# Fitting a minibinder to a DUF402 domain-containing protein

The binder covers a surface of strands and loops on its target, a DUF402 domain-containing protein, where aromatic and aliphatic side chains lie among charged ones. A model judges each change by computer, so structures and outcomes alike are predictions rather than measurements.

The target sequence, possibly one domain of the protein: MFNPLPSPLIVRACKFDGSLHRSWRAELVRQDSSLLVLDAMFEAEVNHQLMGTIARGTVSLEYYWLDRWYNIFRFINPDGELRNYYCNVNMPPTLDGEVLSYIDLDIDVLVEPDFSYKVLDQDEFEENAERYNYPEHVRRNARQAVTELIELIEDRKFPFND

The starting binder, 83 residues long: QTVTTNLSLAYMDGILYEVTVKEDEDGDEKEYEVFLYDENGNPVGEATEDQIKYILSEMNINVDEYDSIQDALEELEKLMTPI

Predicted structure:
Amino acid sequence: MFNPLPSPLIVRACKFDGSLHRSWRAELVRQDSSLLVLDAMFEAEVNHQLMGTIARGTVSLEYYWLDRWYNIFRFINPDGELRNYYCNVNMPPTLDGEVLSYIDLDIDVLVEPDFSYKVLDQDEFEENAERYNYPEHVRRNARQAVTELIELIEDRKFPFND
Amino acid sequence: QTVTTNLSLAYMDGILYEVTVKEDEDGDEKEYEVFLYDENGNPVGEATEDQIKYILSEMNINVDEYDSIQDALEELEKLMTPI
Repeated sequence: MFNPLPSPLIVRACKFDGSLHRSWRAELVRQDSSLLVLDAMFEAEVNHQLMGTIARGTVSLEYYWLDRWYNIFRFINPDGELRNYYCNVNMPPTLDGEVLSYIDLDIDVLVEPDFSYKVLDQDEFEENAERYNYPEHVRRNARQAVTELIELIEDRKFPFND
Repeated sequence: QTVTTNLSLAYMDGILYEVTVKEDEDGDEKEYEVFLYDENGNPVGEATEDQIKYILSEMNINVDEYDSIQDALEELEKLMTPI
């Protein structure tokens, strides 16, 4: 179904205590069962310690699943070439009206265009697990999310085959 | 040249906040405005100072730590990207 008008959403990335960490505007461009695909853009240049300079106008094509403990962002340069993927380990998001919210669980996976990858911030995860006393099911699902992400990357499964 | 950057935070009563950034071509001079929209997307008006302090506190930005609300909104802008 062609959507004649964009369906704007606000994304709210929260910490485990529920506090809002980041918020940005996106457009819902695909919805299949539990999958939501959002189209966002870097409205400002970002200087990231590991990714370097992310130019204003970089596209963030964001894959969220209402029943998975990760999301996957595909960053596309302003010239249309793949920049990299950035995957977040999170609690399953909730969609309430035009607001998509998720609780970030610290662990990220950075994926380069050649599909080499690096798992980031596992020490921060362990620190926050103690600080916020993450329930056992949260710890288990966060670790499983990393395993599942690695399998998708290594097997070139959706969305890494797109 | 004006560049608009949008942050929309759902307010409990269906009010959306939009942060507009006006900057020159080099990005050296920035001016921030905050506008409100109802749940149907209709403009409600410009945010009051108390409303701006509210969205700043939602993002854990204490306005009292900055020389001006404009400086605090500059910090807010850094949190309006996916990374």

Every change is to the binder, and each variant is built from and compared with the best design so far, called the incumbent. Because changes come in threes, their individual roles can only be inferred.

## The binder's tail and first strand

Do Asn6→Ile, Leu9→Asp and Pro82→Lys improve predicted binding? In the binder's first strand, Asn6 has no lasting contact and Leu9 grazes target Ser23, while Pro82, in the tail loop, rests against target Trp24, Phe42, Ser60 and Phe73.

No, predicted binding is far worse. The variant cannot be placed reliably, so its contacts are unknown. A charged, flexible lysine is plausibly a poor substitute for a compact ring among aromatic side chains.

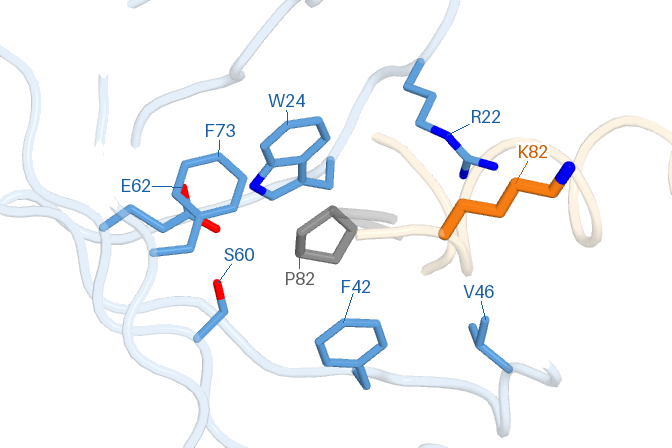
Pro82→Lys is overlaid on the earlier design's pose near target Trp24, Phe42 and Phe73, with the old side chain gray, the new one orange and target residues blue. Dashes in these pictures mark polar contacts in a single prediction; the text follows the consensus of the predictions, so the two can differ.

Is the variant with Leu9→Gln, Glu58→Asp and Thr81→Tyr an improvement on the incumbent? Leu9 brushes target Ser23, and first-helix Glu58 brushes target Leu20. In the tail, Thr81 hydrogen-bonds to target Arg22 and lies against target Phe42 and Val46.

No, the two are predicted to be roughly equal, and the starting design stays. Gln9 hydrogen-bonds to target Arg25, Asp58 forms a salt bridge with target Arg12, and Tyr81 reaches target Glu43. Losses may offset these gains: position 81 keeps only its backbone bond to target Arg22, and binder Glu23 loses its salt bridge with target Arg56.

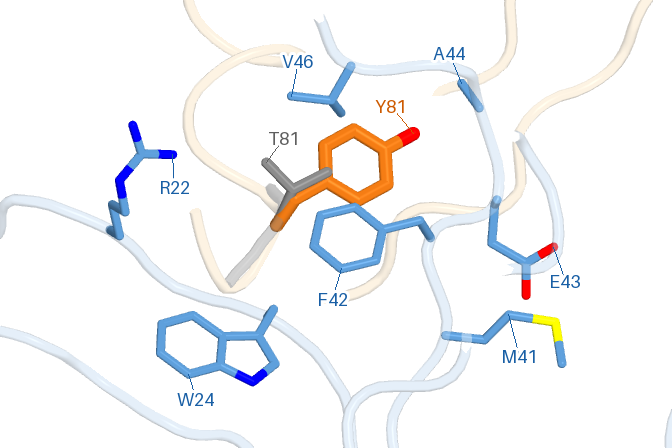
Thr81→Tyr appears with target Arg22, Phe42, Glu43 and Val46.

How do Ala10→Pro, Leu79→Arg and Thr81→Ser rate as changes to modelled binding? First-strand Ala10 skims target Arg12, second-helix Leu79 pairs backbone to backbone with target Ser23, and Thr81 meets target Arg22, Phe42 and Val46.

They are predicted to be beneficial, and this variant becomes the incumbent. Pro10 settles on target Ile10, Arg79 adds contact with target His21, and the backbone bonds at 79 and 81 survive. Binder Leu9 now lies against target Ser23 and Trp24, perhaps because proline restrains the neighbouring backbone in a suitable shape.

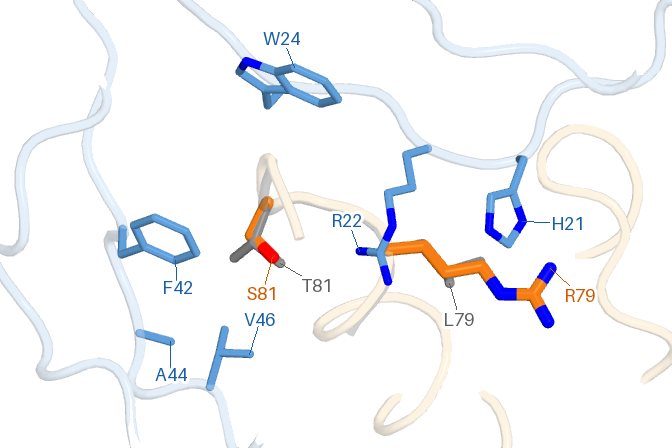
Thr81→Ser and Leu79→Arg are drawn with target His21, Arg22 and Phe42.

## Around the target's Leu20 and Phe42

Do Thr5→Trp, Pro10→Val and Met59→Val damage the interface? First-strand Thr5 contacts target Glu43 and hydrogen-bonds to target Arg56, Pro10 sits on target Ile10, and first-helix Met59 spans target Leu20, Arg22 and Ser23.

Yes, predicted binding suffers greatly. Trp5 lies against target Glu43 and Ala44, but Val10 has no stable partner and Val59 keeps only target Leu20. Binder Leu9 also slips off target Ser23 and Trp24, so thinner packing is a likely cause.

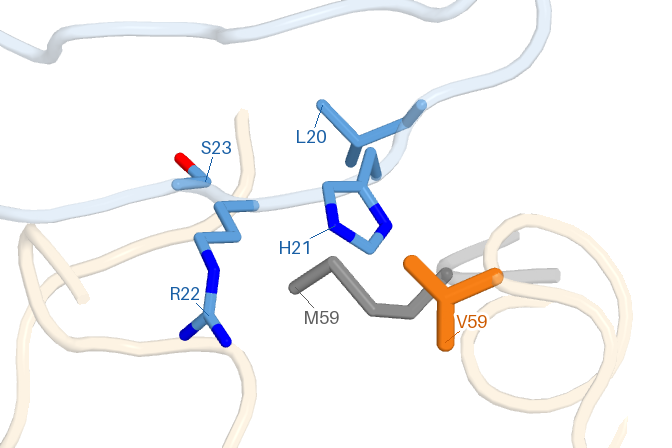
Met59→Val is shown beside target Leu20, His21, Arg22 and Ser23.

Is the binder predicted to bind better with Met59→Ser, Glu77→Asp and Ile83→Val? Met59 covers target Leu20, Arg22 and Ser23, and second-helix Glu77 grazes target Ala44. The terminal Ile83 nestles among target Phe42, His48, Met51, Phe75 and Tyr86.

No, it is expected to bind far worse. Ser59 only skims target Leu20, and Asp77 has no lasting contact. Val83 keeps the same partners with one carbon fewer. Shortening the side chains at 59 and 83 probably buries less hydrophobic surface.

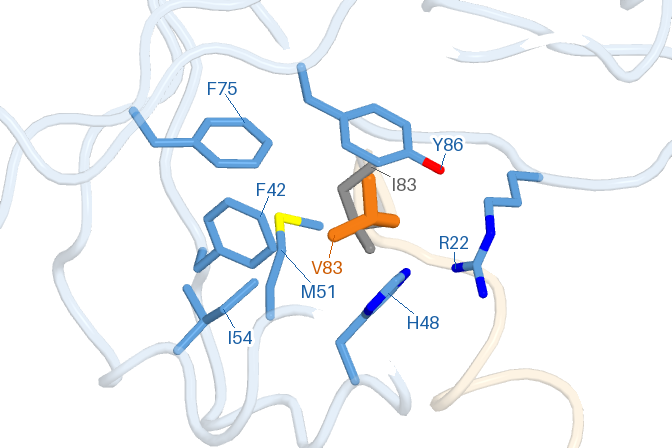
Ile83→Val sits among target Phe42, His48, Met51, Phe75 and Tyr86.

Would Leu9→Tyr, Pro10→Asp and Ile83→Lys improve on the incumbent? Leu9 contacts target Ile10, Ser23 and Trp24, and Pro10 shares target Ile10. Ile83 fills its largely aromatic pocket while its backbone bonds to target Arg22.

No, the prediction is a large step backward. Tyr9 shifts to target Leu5 and Arg25, and Asp10 trades its packing for a hydrogen bond to target Ser23. Lys83 bonds to target Asn88 but loses target Arg22 and His48. The new polar bonds probably cannot repay the cost of placing charges against nonpolar surfaces.

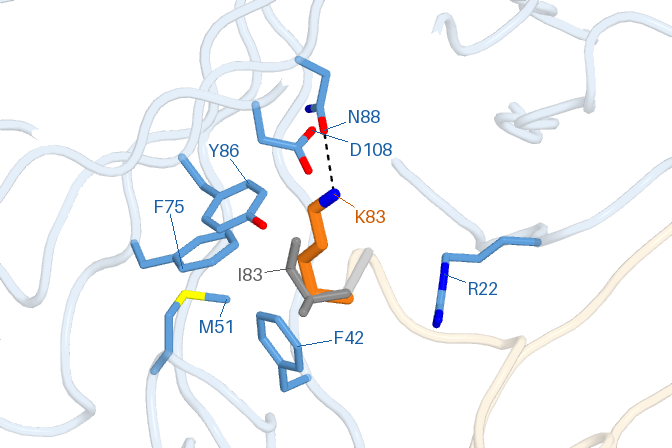
Ile83→Lys is drawn with target Phe42, Phe75, Tyr86 and Asn88.

How should Ser8→Tyr, Met80→Trp and Ile83→Tyr be rated? First-strand Ser8 lightly touches target Arg25, second-helix Met80 grazes target Ser23 and Trp24, and Ile83 occupies the pocket lined by target Phe42, Phe75 and Tyr86.

They are most likely very harmful, according to the model. No reliable bound arrangement emerges, so contacts cannot explain the result. Three bulky rings may simply be more than the surface can accommodate.

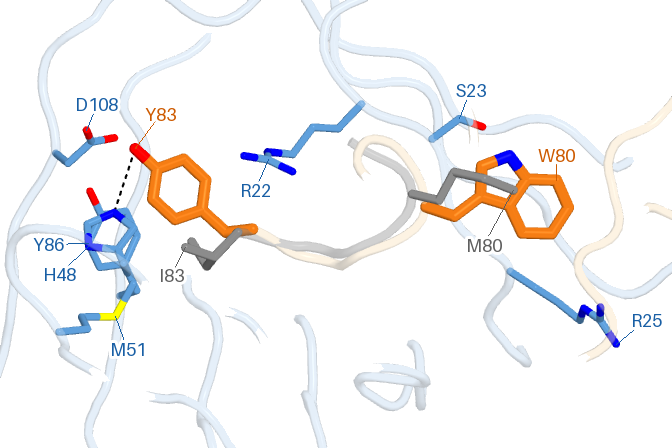
Ile83→Tyr and Met80→Trp appear with target Arg22, Ser23, His48 and Tyr86.

## The binder's helices and their neighbours

Is the interface harmed by Leu7→Ile, Ile15→Val and Glu77→Phe? First-strand Leu7 leans on target Glu43, second-strand Ile15 has no regular target partner, and Glu77 just reaches target Ala44.

No, predicted binding benefits, and all three changes pass into the new incumbent. Ile7 keeps target Glu43, Val15 remains uninvolved, and Phe77 rests on target Ala44. A phenyl ring plausibly suits alanine's methyl group better than a carboxylate does.

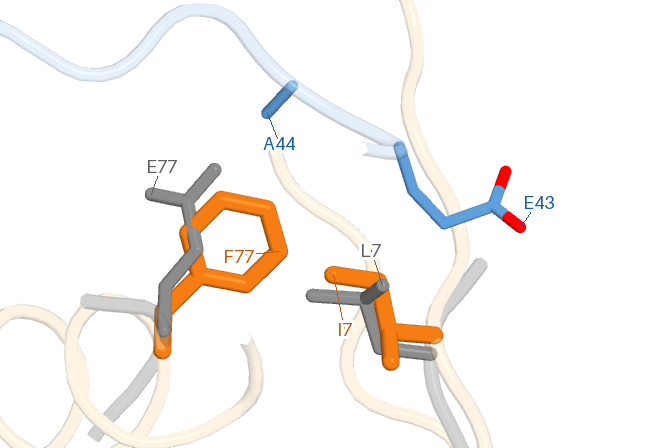
Leu7→Ile and Glu77→Phe are shown with target Glu43 and Ala44.

Are Ile7→Met, Glu58→Leu and Met59→Tyr expected to strengthen binding? Ile7 contacts target Glu43, Glu58 brushes target Leu20, and Met59 lies across target Leu20, Arg22 and Ser23.

No, modelled binding is worse. Met7 leaves target Glu43 and merely grazes target Arg25, while Leu58 gains nothing. Tyr59 retains target Leu20 and hydrogen-bonds to target Ser23 but loses target Arg22, suggesting that a flat ring follows this surface less well.

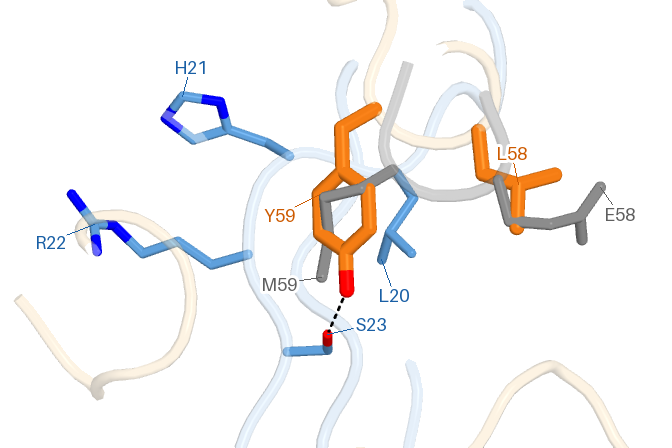
Met59→Tyr and Glu58→Leu appear beside target Leu20, Arg22 and Ser23.

Is a variant carrying Leu16→Ile, Glu58→Asp and Met59→Ser better than the incumbent? Second-strand Leu16 makes no lasting target contact, Glu58 skims target Leu20, and Met59 covers target Leu20, Arg22 and Ser23.

No, it is a large predicted setback. Ile16 stays out of contact, Asp58 and Ser59 only graze target Leu20, and binder Arg79 leaves target His21. Both variants with serine at 59 fare badly, which suggests a need for nonpolar bulk there.

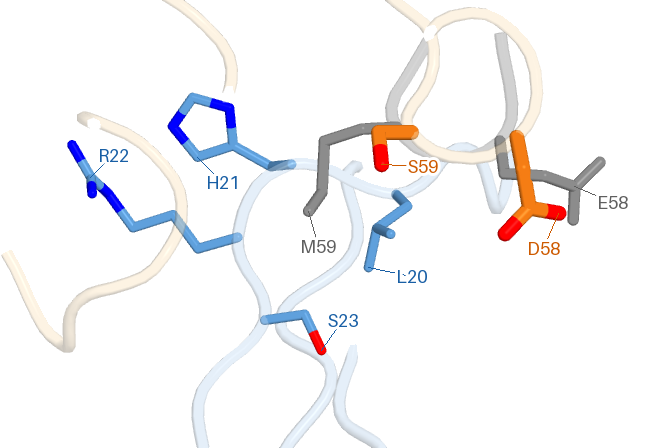
Met59→Ser and Glu58→Asp are drawn with target Leu20, His21 and Arg22.

## The target's strands at Ile10 and His21

What rating do Ile7→Pro, Pro10→Met and Arg79→Gln earn? The three original residues rest on target Glu43, Ile10 and His21, respectively.

The computed effect is strongly harmful. Pro7 contacts target Arg25 and Glu43, but Met10 hardly reaches target Ile10, and Gln79 keeps only the backbone bond to target Ser23. Lost packing may be responsible, and proline at 7 could also distort the strand.

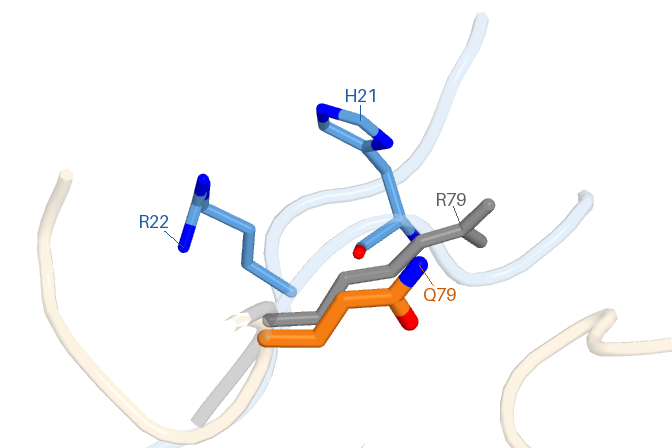
Arg79→Gln is shown next to target His21 and Arg22.

Would Leu9→Val, Phe77→Met and Met80→Gln damage the interface? Leu9 meets target Ile10, Ser23 and Trp24, Phe77 covers target Ala44, and Met80 brushes target Ser23 and Trp24.

Yes, binding is expected to suffer badly. Val9 only grazes target Ile10 and Ser23, Met77 finds no stable partner, and Gln80 remains marginal. Two hydrophobic contacts appear to weaken with little to replace them.

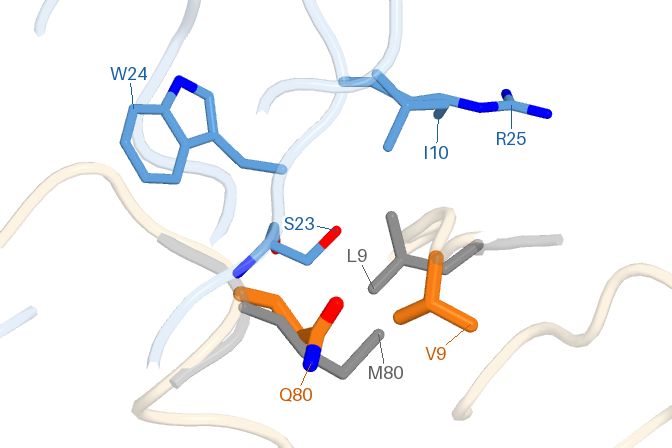
Leu9→Val and Met80→Gln appear with target Ile10, Ser23 and Trp24.

Does computed binding rise with Pro10→Val, Arg79→Ala and Ile83→Val? Pro10 lies on target Ile10, Arg79 on target His21, and Ile83 in the pocket by target Phe75.

No, predicted binding falls steeply. Val10 leaves target Ile10, Ala79 loses target His21, and binder Leu9 moves from target Ser23 and Trp24 to target Arg25. Val83 keeps its partners. Both variants with valine at 10 displace binder Leu9, supporting the idea that proline positions it.

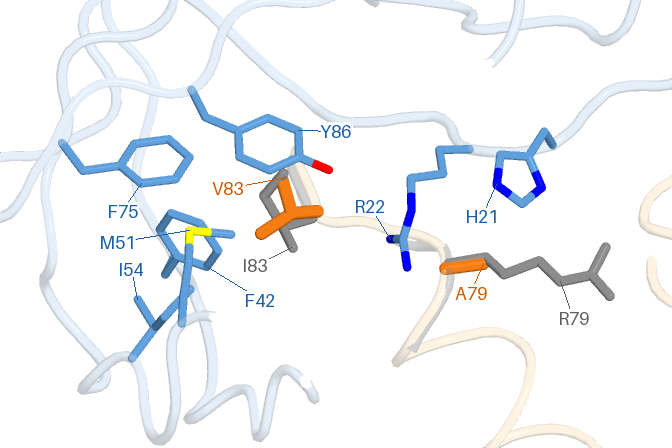
Ile83→Val and Arg79→Ala are drawn with target His21, Phe42, Phe75 and Tyr86.

## The first strand and the target's loops

Do Thr5→Asn, Leu9→Ile and Glu65→Asp yield an improvement on the incumbent? Thr5 now rests on target Ala44, Leu9 contacts target Ile10, Ser23 and Trp24, and loop residue Glu65 has no regular target partner.

No, the model predicts a long step backward. Ile9 keeps the same partners, Asp65 still has none, and Asn5 adds target Glu43 and a hydrogen bond to target Arg56. These contacts do not explain the loss.

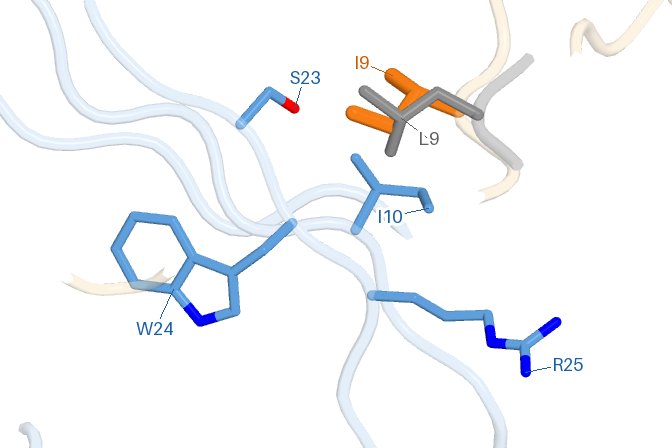
Leu9→Ile is shown against target Ile10, Ser23 and Trp24.

How do Thr5→Ala, Tyr11→Leu and Met59→Ile rate? Thr5 touches target Ala44, first-strand Tyr11 has no lasting target contact, and Met59 spans target Leu20, Arg22 and Ser23.

They are predicted to be beneficial, and the variant becomes the incumbent. Ala5 keeps target Ala44, Leu11 stays out of contact, and Ile59 lies along target Leu20, His21 and Arg22, although binder Leu9 loses target Ile10. Isoleucine may offer more reach than valine with less flexibility than methionine.

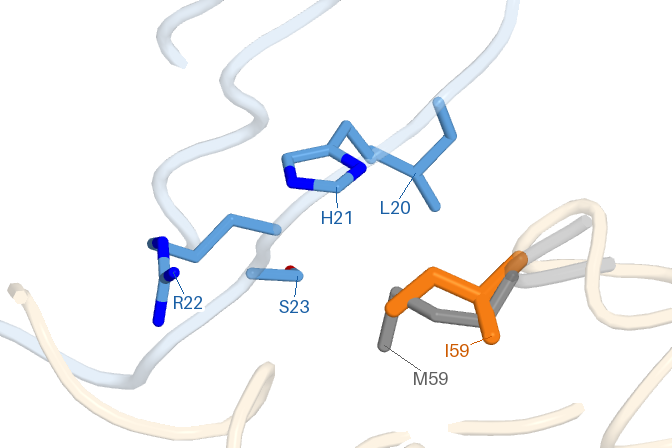
Met59→Ile appears beside target Leu20, His21 and Arg22.

## The whole interface

This last incumbent is the best design overall, with a confidently modelled interface and far better predicted binding than the start. It carries Thr5→Ala, Leu7→Ile, Ala10→Pro, Tyr11→Leu, Ile15→Val, Met59→Ile, Glu77→Phe, Leu79→Arg and Thr81→Ser.

Its sequence: QTVTANISLPLMDGVLYEVTVKEDEDGDEKEYEVFLYDENGNPVGEATEDQIKYILSEININVDEYDSIQDALEELFKRMSPI

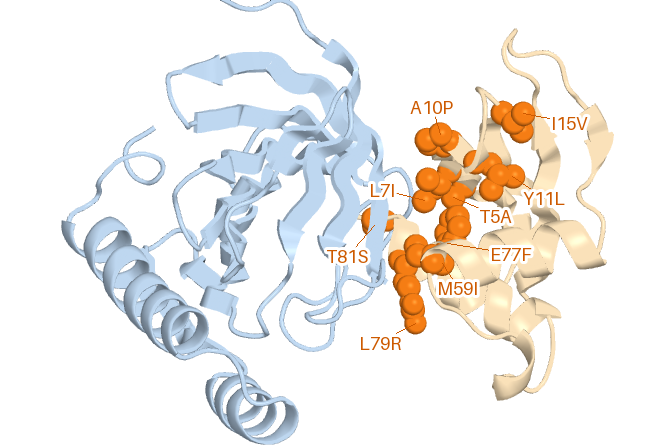
The final complex shows the target in pale blue and the binder in pale orange, with side chains that differ from the start as orange spheres.

The predictions favor a binder tail with Pro82 against target Trp24, Phe42 and Phe73, and Ile83 in the neighbouring hydrophobic pocket. Backbone hydrogen bonds from binder positions 78, 79, 81 and 83 fasten this region to target Arg22 and Ser23. Position 81 appears tolerant of different side chains.

Around the tail, they favor a medium-sized nonpolar residue at 59 against target Leu20 and Arg22, arginine at 79 on target His21, and phenylalanine at 77 over target Ala44. In the first strand, they favor Pro10 on target Ile10, with Leu9 against target Ser23 and Trp24.

Though no change is tested alone, the predictions argue against lysine at 82 or 83, valine or tyrosine at 83, and serine, valine or tyrosine at 59. They also discourage breaking up the binder's Leu9 and Pro10 pair, or giving up nonpolar packing in exchange for extra hydrogen bonds.